Mutating a nanobody against a tRNA-binding domain

The starting design is a 122-residue nanobody: QWQLVESGGGLVQAGGSLRLSCTASGFTFSDLVMGWYRQTAGNEREWVAFIFDNGEADYADSVKGRFTISRDNAKNTVYLQMNSLKPEDTAVYYCAADKLGGPLLPYFFDYWGQGTPVTVSS

It sits against the tRNA-binding domain of the phenylalanine-tRNA ligase beta subunit from Leptospira biflexa serovar Patoc: KSHLSSVITVKIKSLEKHPNAEKLQTTIATDGSKEYQIVTAATNVAVGDIVPLALPGTKLDGKEILDSELRGVRSQGMYCSEKELGMALESSGVLILPKDTTLGISVR

Predicted complex (target, then binder):
């Protein structure tokens, strides 16, 4: 059983090139009360986007999301596409939610 | 049709070295991030390493300093050099691939090989 509603809505507050990897971005996102640092290879996200974040401990498609380190920078979860959420068979990037989406709620 | 074919597995004594290879066909190899995973019986696959098209790589903590991932884009091949092997490294090793720019690297790879078994005896 997946622990709780562990995929939540967050807004990207900052996005910078990863200091040690050309292909990665370091981002800060908020659920309205906490901030999370997330390292991603996604190229379709921007500051102000609202996206689904799988928190550490979440299992998606049999794989567990970790609080981890990517090229020396901590990542506190993973942004999700429609594919990981079971909403589509394929996806080309992170799911971008409507701008009026409430932050910090479970994604369905 | 695409294919990922691993080779180089086998039996090796603890402290020894082994080099795994994985040849990709049916892809534009320069568009791929490549990776290695391993799996012991009764457990989920564990990420070992990945490497971007430009050669930048990262490793699981359990293998840092002992394993090196590399790629030869002209040969459509990724390698895993495994040094200072321990019995705990015994597993089936899987080559994996995904398209660059995906949202989920390094945790989710879409394409997988069949695996090559590695046994490290004490």
């Amino acid at each position: 059983k997946s622990h709780l509603s562990s995929v939540i809505t967050v807004k990207i507050k900052s996005l910078e090139k990863h200091p040690n990897a050309e292909k990665l971005q370091t981002t800060i996102a908020t659920d309205g009360s906490k901030e999370y640092q997330i390292v991603t290879a996604a190229t379709n996200v921007a500051v102000g986007d609202i996206v689904p974040l799988a928190l550490p401990g979440t299992k998606l498609d049999g794989k567990e999301i970790l609080d981890s380190e990517l090229r020396g920078v901590r990542s506190q979860g993973m942004y999700c596409s429609e594919k990981e959420l079971g909403m589509a068979l394929e996806s080309s990037g992170v799911l971008i939610l409507p701008k009026d989406t409430t932050l910090g709620i479970s994604v369905r | 049709q695409w294919q990922l074919v691993e080779s180089g597995g086998g039996l090796v004594q603890a402290g020894g070295s082994l080099r795994l290879s994985c040849t990709a066909s049916g892809f534009t190899f320069s568009d791929l991030v490549m990776g290695w995973y391993r799996q012991t019986a009764g457990n989920e696959r564990e990420w070992v390493a990945f490497i971007f098209d430009n050669g930048e790589a990262d490793y699981a903590d359990s293998v840092k300093g002992r394993f090196t991932i590399s790629r030869d884009n002209a040969k459509n091949t990724v390698y895993l050099q495994m040094n200072s092997l321990k019995p705990e490294d015994t597993a089936v090793y899987y080559c994996a691939a995904d398209k660059l720019g995906g949202p989920l690297l390094p945790y989710f790879f879409d394409y997988w090989g069949q695996g090559t078994p590695v046994t490290v005896s004490s």

Every structure and effect described here comes from computer prediction, not measurement. Numbering runs sequentially along each chain and follows no antibody scheme.

The nanobody's CDR2 lies against target residues A21 to L24, L70 and R71. Its CDR3 passes target T40 to A42, gathers L104, Y107 and F108 around target M78, and pairs D110 with target K83. Each step mutates the template, meaning the best design so far.

1. The A57 backbone hydrogen-bonds to target R71, G101 grazes target A41 to T43, and P103 meets target T40, G93 and V94. What is the binding outcome of A57->Y/G101->L/P103->Y? Predicted binding is impaired, so the template stays. Y103 gains a hydrogen bond to target S91, but backbone bonds to target T40 and A42 disappear. The bulkier loop may fit less closely.

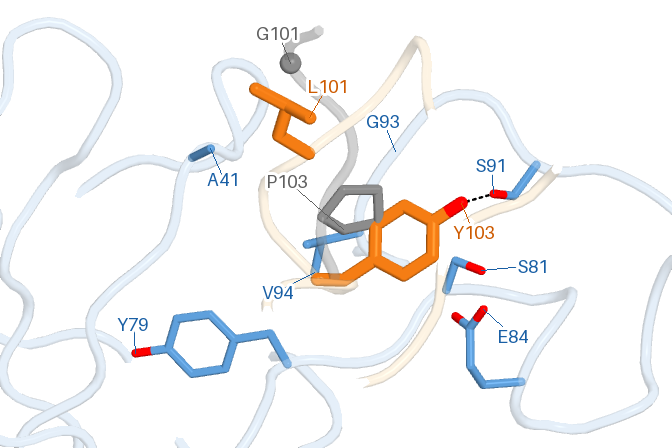
P103->Y and G101->L near target A41, E84 and S91, with old side chains gray, new ones orange and target residues blue. Throughout, dashed lines are the polar contacts of just the one model drawn; the text counts only contacts that most of the models share.

2. Between G101 and P103, G102 shares a backbone hydrogen bond with target A42. Would swapping the template for G101->P/G102->A/P103->A improve the design? Yes, it is a predicted improvement and becomes the template. P101 rests on target T43 and A103 on target A42, while A102 loses the bond and only brushes target A41. Replacing the glycines may stiffen the loop, making it less costly to order on binding.

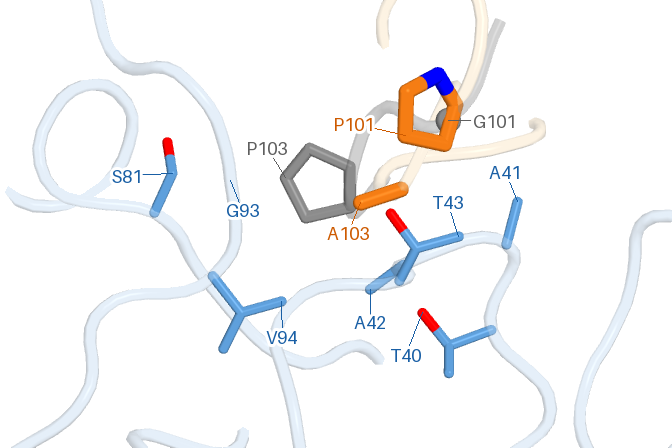
P103->A and G101->P beside target T40 to T43.

3. D53 forms a salt bridge with target K23, while N54 and E56 hydrogen-bond to target E22. How does D53->E/N54->Y/E56->N affect the favourability of binding? Computed favourability falls sharply. The variant cannot be placed reliably, so its contacts offer no explanation, though disruption of CDR2's polar network is plausible.

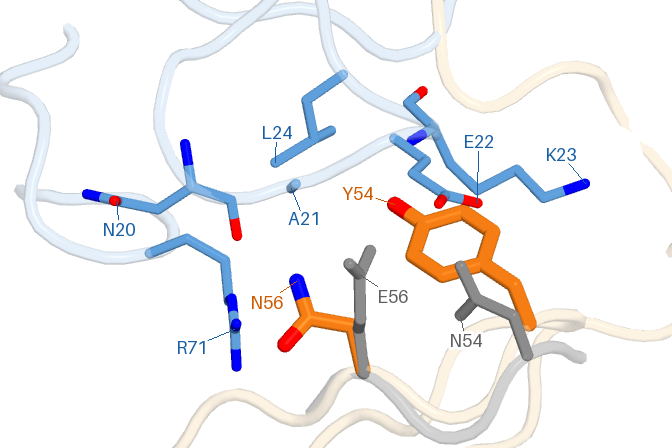
E56->N and N54->Y overlaid on the template's pose, near target A21, E22 and K23.

4. E56 touches target A21 and E22, P101 touches target T43, and L104 touches target M78 and E84. What does E56->S/P101->L/L104->I do to the bound state? The modelled complex is strongly destabilised. No dependable arrangement emerges, and this step alone cannot apportion the blame.

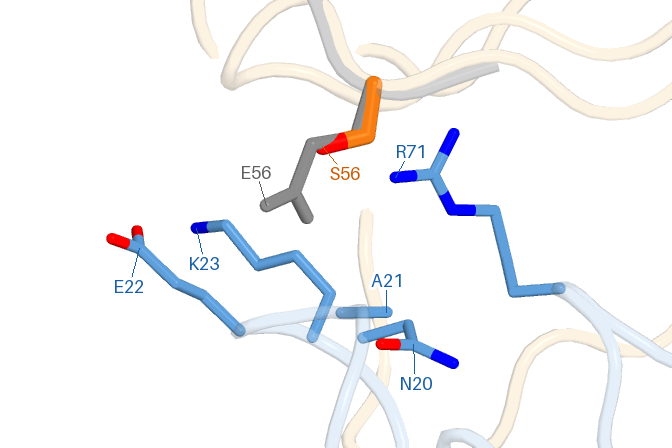
E56->S overlaid on the template's pose, near target A21 and E22.

5. E56 hydrogen-bonds to the backbone of target E22 but also sits near its negative charge. Does E56->S alone favour or disfavour binding? It heavily disfavours predicted binding, leaving the pose uncertain. Glutamate's reach and packing probably outweigh the repulsion, and this mutation could suffice to explain step 4.

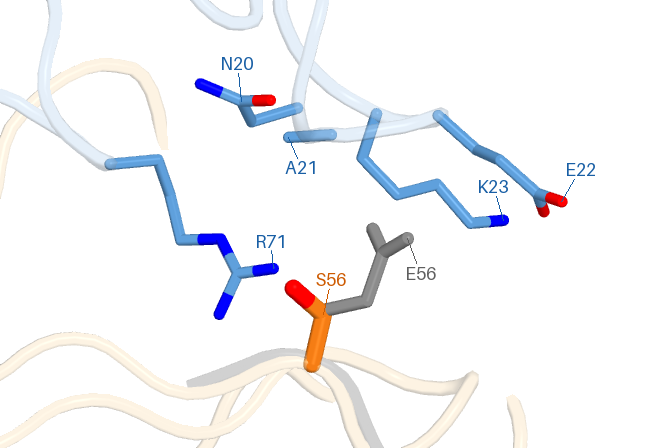
E56->S superimposed on the template's pose, with target N20 to K23 and R71.

6. Y107 lies against target E64, I65 and M78 and hydrogen-bonds to the backbone of target L66. How does binding fare with Y107->M? It is predicted to be severely impaired. M107 finds no lasting partner, and A103 leaves target A42. A flexible hydrophobic chain seems a poor substitute for the ring and its hydroxyl.

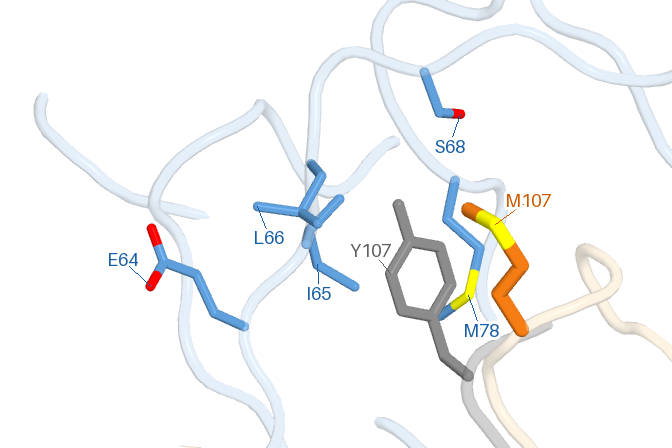
Y107->M beside target E64, I65, L66 and M78.

7. A57 bonds through its backbone to target R71, L104 contacts target M78 and E84, and D110 pairs with target K83. Would A57->T/L104->I/D110->E make a better template? No, it is a major predicted setback, without a trustworthy pose. Even conservative mutations alter branching and reach, but none is isolated here.

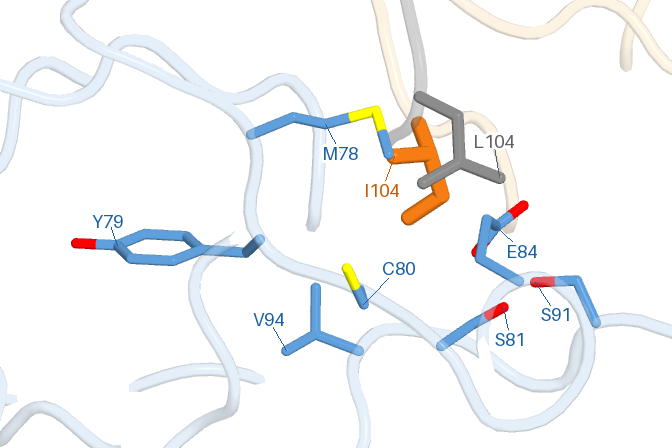
L104->I near target M78, C80 and E84.

8. Y107 offers its ring to target I65 and M78 and a hydrogen bond to target L66. How does Y107->F change the favourability of binding? It goes down in the prediction, though less than with methionine. F107 still touches target I65, L66 and M78, but the bond is gone, as is A103's contact with target A42. Both ring and hydroxyl appear to contribute.

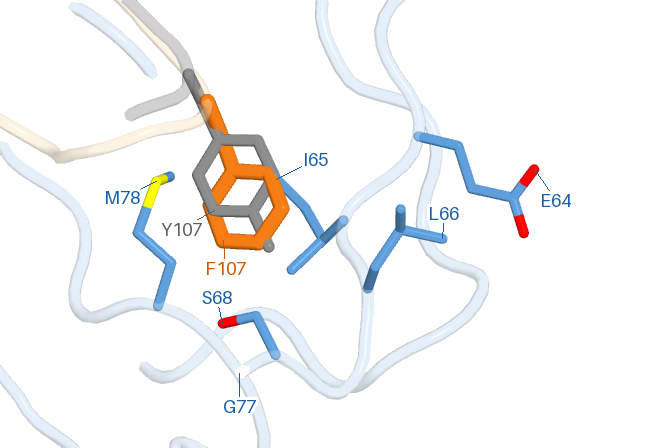
Y107->F beside target I65, L66 and M78.

9. N54 bonds to target E22, A103 rests on target A42, and L104 rests on target M78 and E84. What is the impact of N54->R/A103->L/L104->Y on the bound state? It is predicted to be greatly destabilised. Three larger side chains may crowd the interface, but the placement is too uncertain to tell.

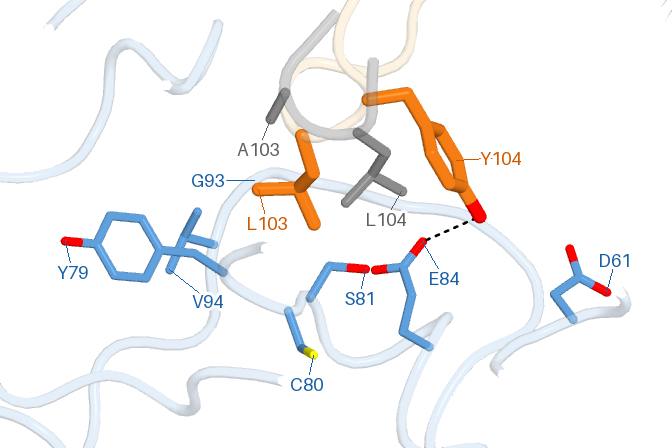
L104->Y and A103->L near target Y79, S81, E84 and V94.

10. F108 nestles among target L60, K63, M78 and E84. Does F108->E help or hinder binding? It greatly hinders predicted binding, and no clear pose results. A carboxylate probably suits neither hydrophobic L60 and M78 nor acidic E84 on the target, despite the nearby lysine.

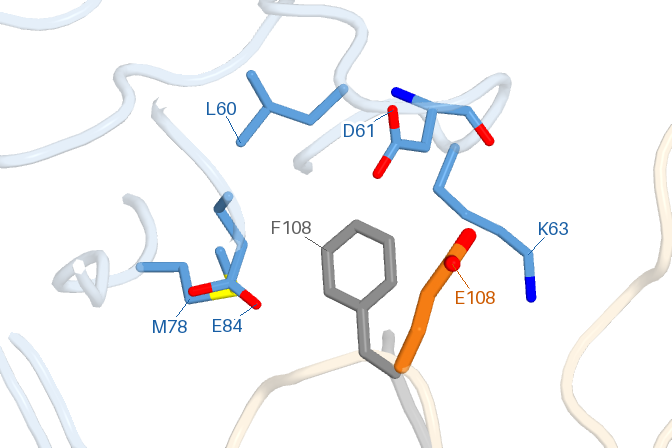
F108->E overlaid on the template's pose, among target L60, K63, M78 and E84.

11. N54 bonds to target E22, P101 meets target T43, and D110 pairs with target K83. What binding outcome follows N54->D/P101->G/D110->R? Modelled binding is badly impaired. D54 and R110 now face like charges on those same partners, although R110 bonds to the backbone of target S91, and G101 only skims the surface. Repulsion and a looser loop may both contribute.

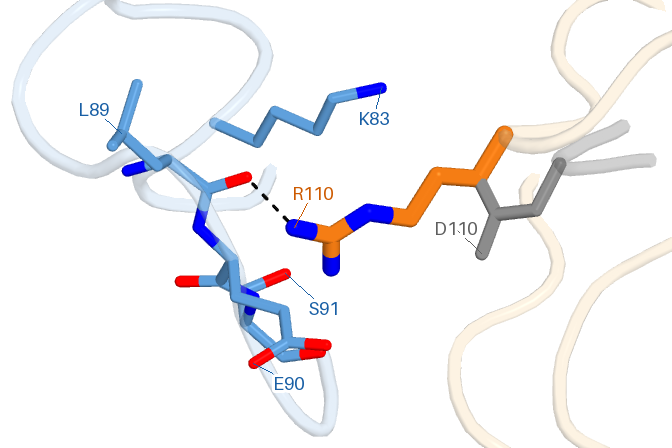
D110->R beside target K83 and S91.

12. F52 leans on target K23 and L24. Would adopting F52->L improve the design? No, the computed setback is large. L52 keeps both partners, but F50 loses target L70 and A103 loses target A42. The ring may help seat the wider interface, something the local contacts do not reveal.

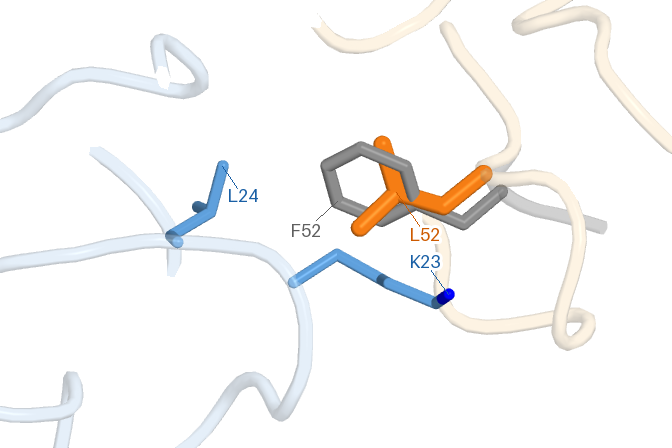
F52->L against target K23 and L24.

13. E56 lies along target A21 and E22, bonding to the latter's backbone. How is the favourability of binding affected by E56->P? It is predicted to drop steeply, with no reliable placement. Like serine, proline lacks glutamate's reach, and it may also strain CDR2's backbone.

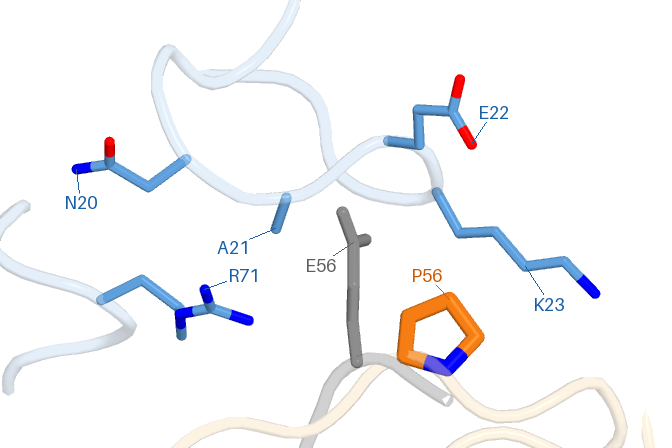
E56->P near target A21, E22 and R71.

14. N54 and Y107 hydrogen-bond to target E22 and L66 respectively, and P101 touches target T43. How does the bound state respond to N54->D/P101->Q/Y107->Q? The computed complex is strongly destabilised and its geometry unresolved. Step 6 makes the lost ring a suspect, though the other mutations may share responsibility.

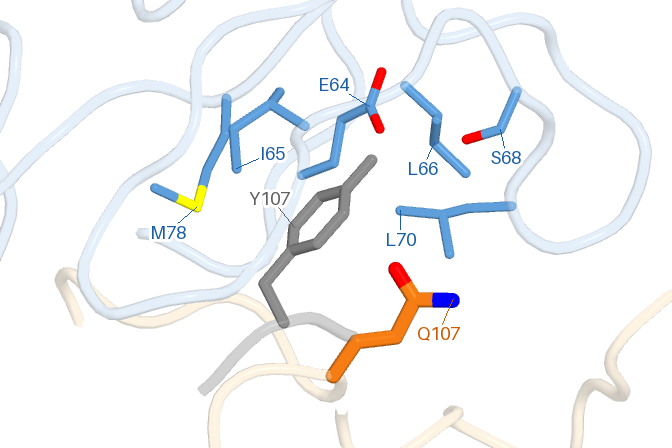
Y107->Q overlaid on the template's pose, near target I65, L66 and M78.

15. A57 bonds to target R71, A103 touches target A42, and L105 grazes target A41 and L70. Does A57->E/A103->S/L105->I favour binding? It strongly disfavours binding in the model. E57 keeps the backbone bond and I105 remains peripheral, but S103 trades target A42 for a hydrogen bond to target E84, and P101 leaves target T43. The loop may have shifted unfavourably.

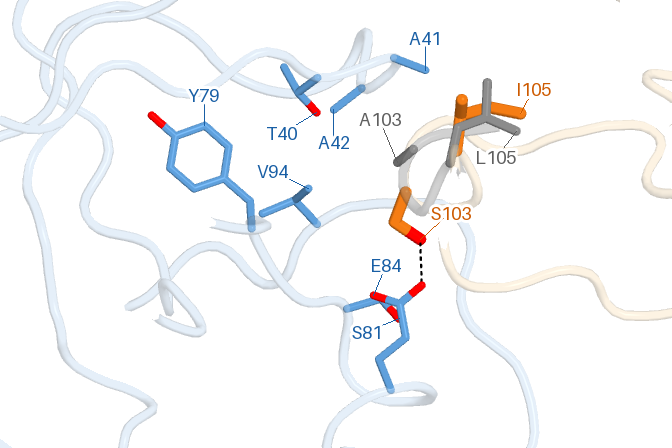
A103->S and L105->I near target A41, A42 and E84.

16. The F108 ring spans target L60, K63, M78 and E84. What happens to binding with F108->I? Predicted binding is impaired, though less than with glutamate. I108 reaches only target K63, and while L104 and L105 gain contacts, F50, P101 and A103 lose theirs. This site seems to need breadth as well as hydrophobicity.

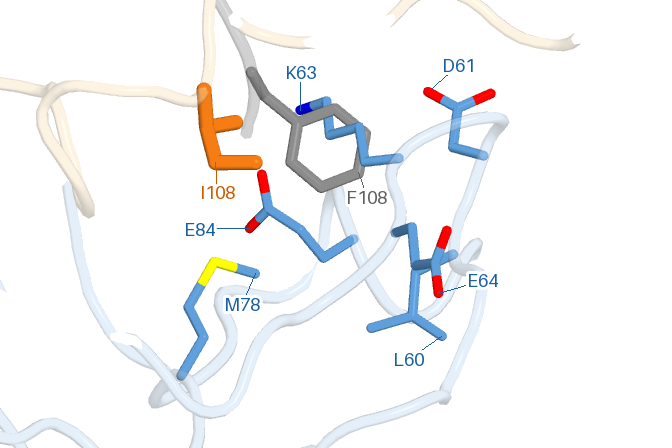
F108->I among target L60, K63, M78 and E84.

17. F52 covers target K23 and L24, while L104 and F108 share target M78 and E84. How does F52->Y/L104->G/F108->N affect the bound state? The prediction is a large destabilisation, with no credible pose. Stripping hydrophobic surface from CDR3 is a likely cause, and Y52 cannot be judged separately.

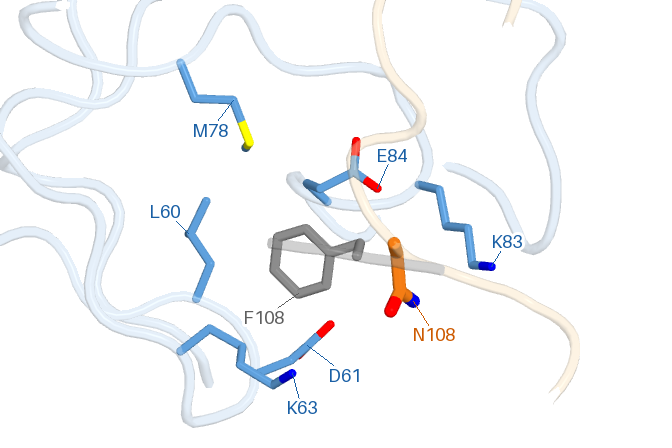
F108->N overlaid on the template's pose, near target L60, K63 and M78.

18. A103 sits against target A42. Would swapping the template for A103->P improve the design? Yes, predicted binding improves, and this variant becomes the template. P103 touches the same target residue, so its contacts do not explain the gain. Proline may hold the loop nearer its bound shape, and its return suggests that step 2 succeeds despite P103->A.

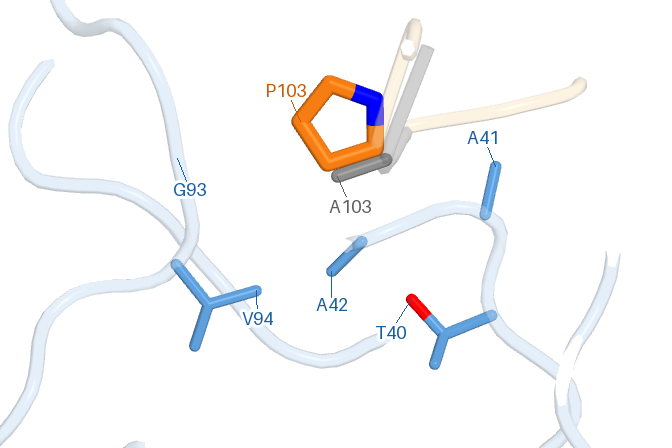
A103->P near target A42, G93 and V94.

The best design overall comes from step 18: QWQLVESGGGLVQAGGSLRLSCTASGFTFSDLVMGWYRQTAGNEREWVAFIFDNGEADYADSVKGRFTISRDNAKNTVYLQMNSLKPEDTAVYYCAADKLPAPLLPYFFDYWGQGTPVTVSS

It differs from the start only by G101->P/G102->A, yet is predicted to bind far better, with a confidently modelled interface.

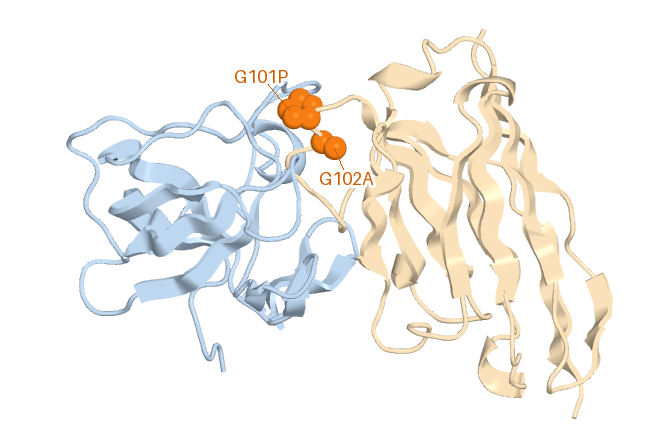
The final complex, with the target pale blue, the nanobody pale orange and side chains that differ from the start as orange spheres.

Against this target, the predictions favour a compact and probably stiff P101, A102 and P103 segment beside target A42 and T43. Around target M78 they favour tyrosine at 107, for its ring and its hydrogen bond to target L66, and a broad phenylalanine at 108. L104 and the salt bridge from D110 to target K83 also look worth keeping, although neither is mutated alone.

In CDR2, the predictions favour aromatic F52 against target K23 and L24, and long, polar E56 reaching the backbone of target E22, with less direct support for D53 and N54. They argue against removing the rings at 52, 107 or 108 and against shortening E56. More tentatively, they discourage large side chains at 101 and 103 and new like charges facing target E22 or K83.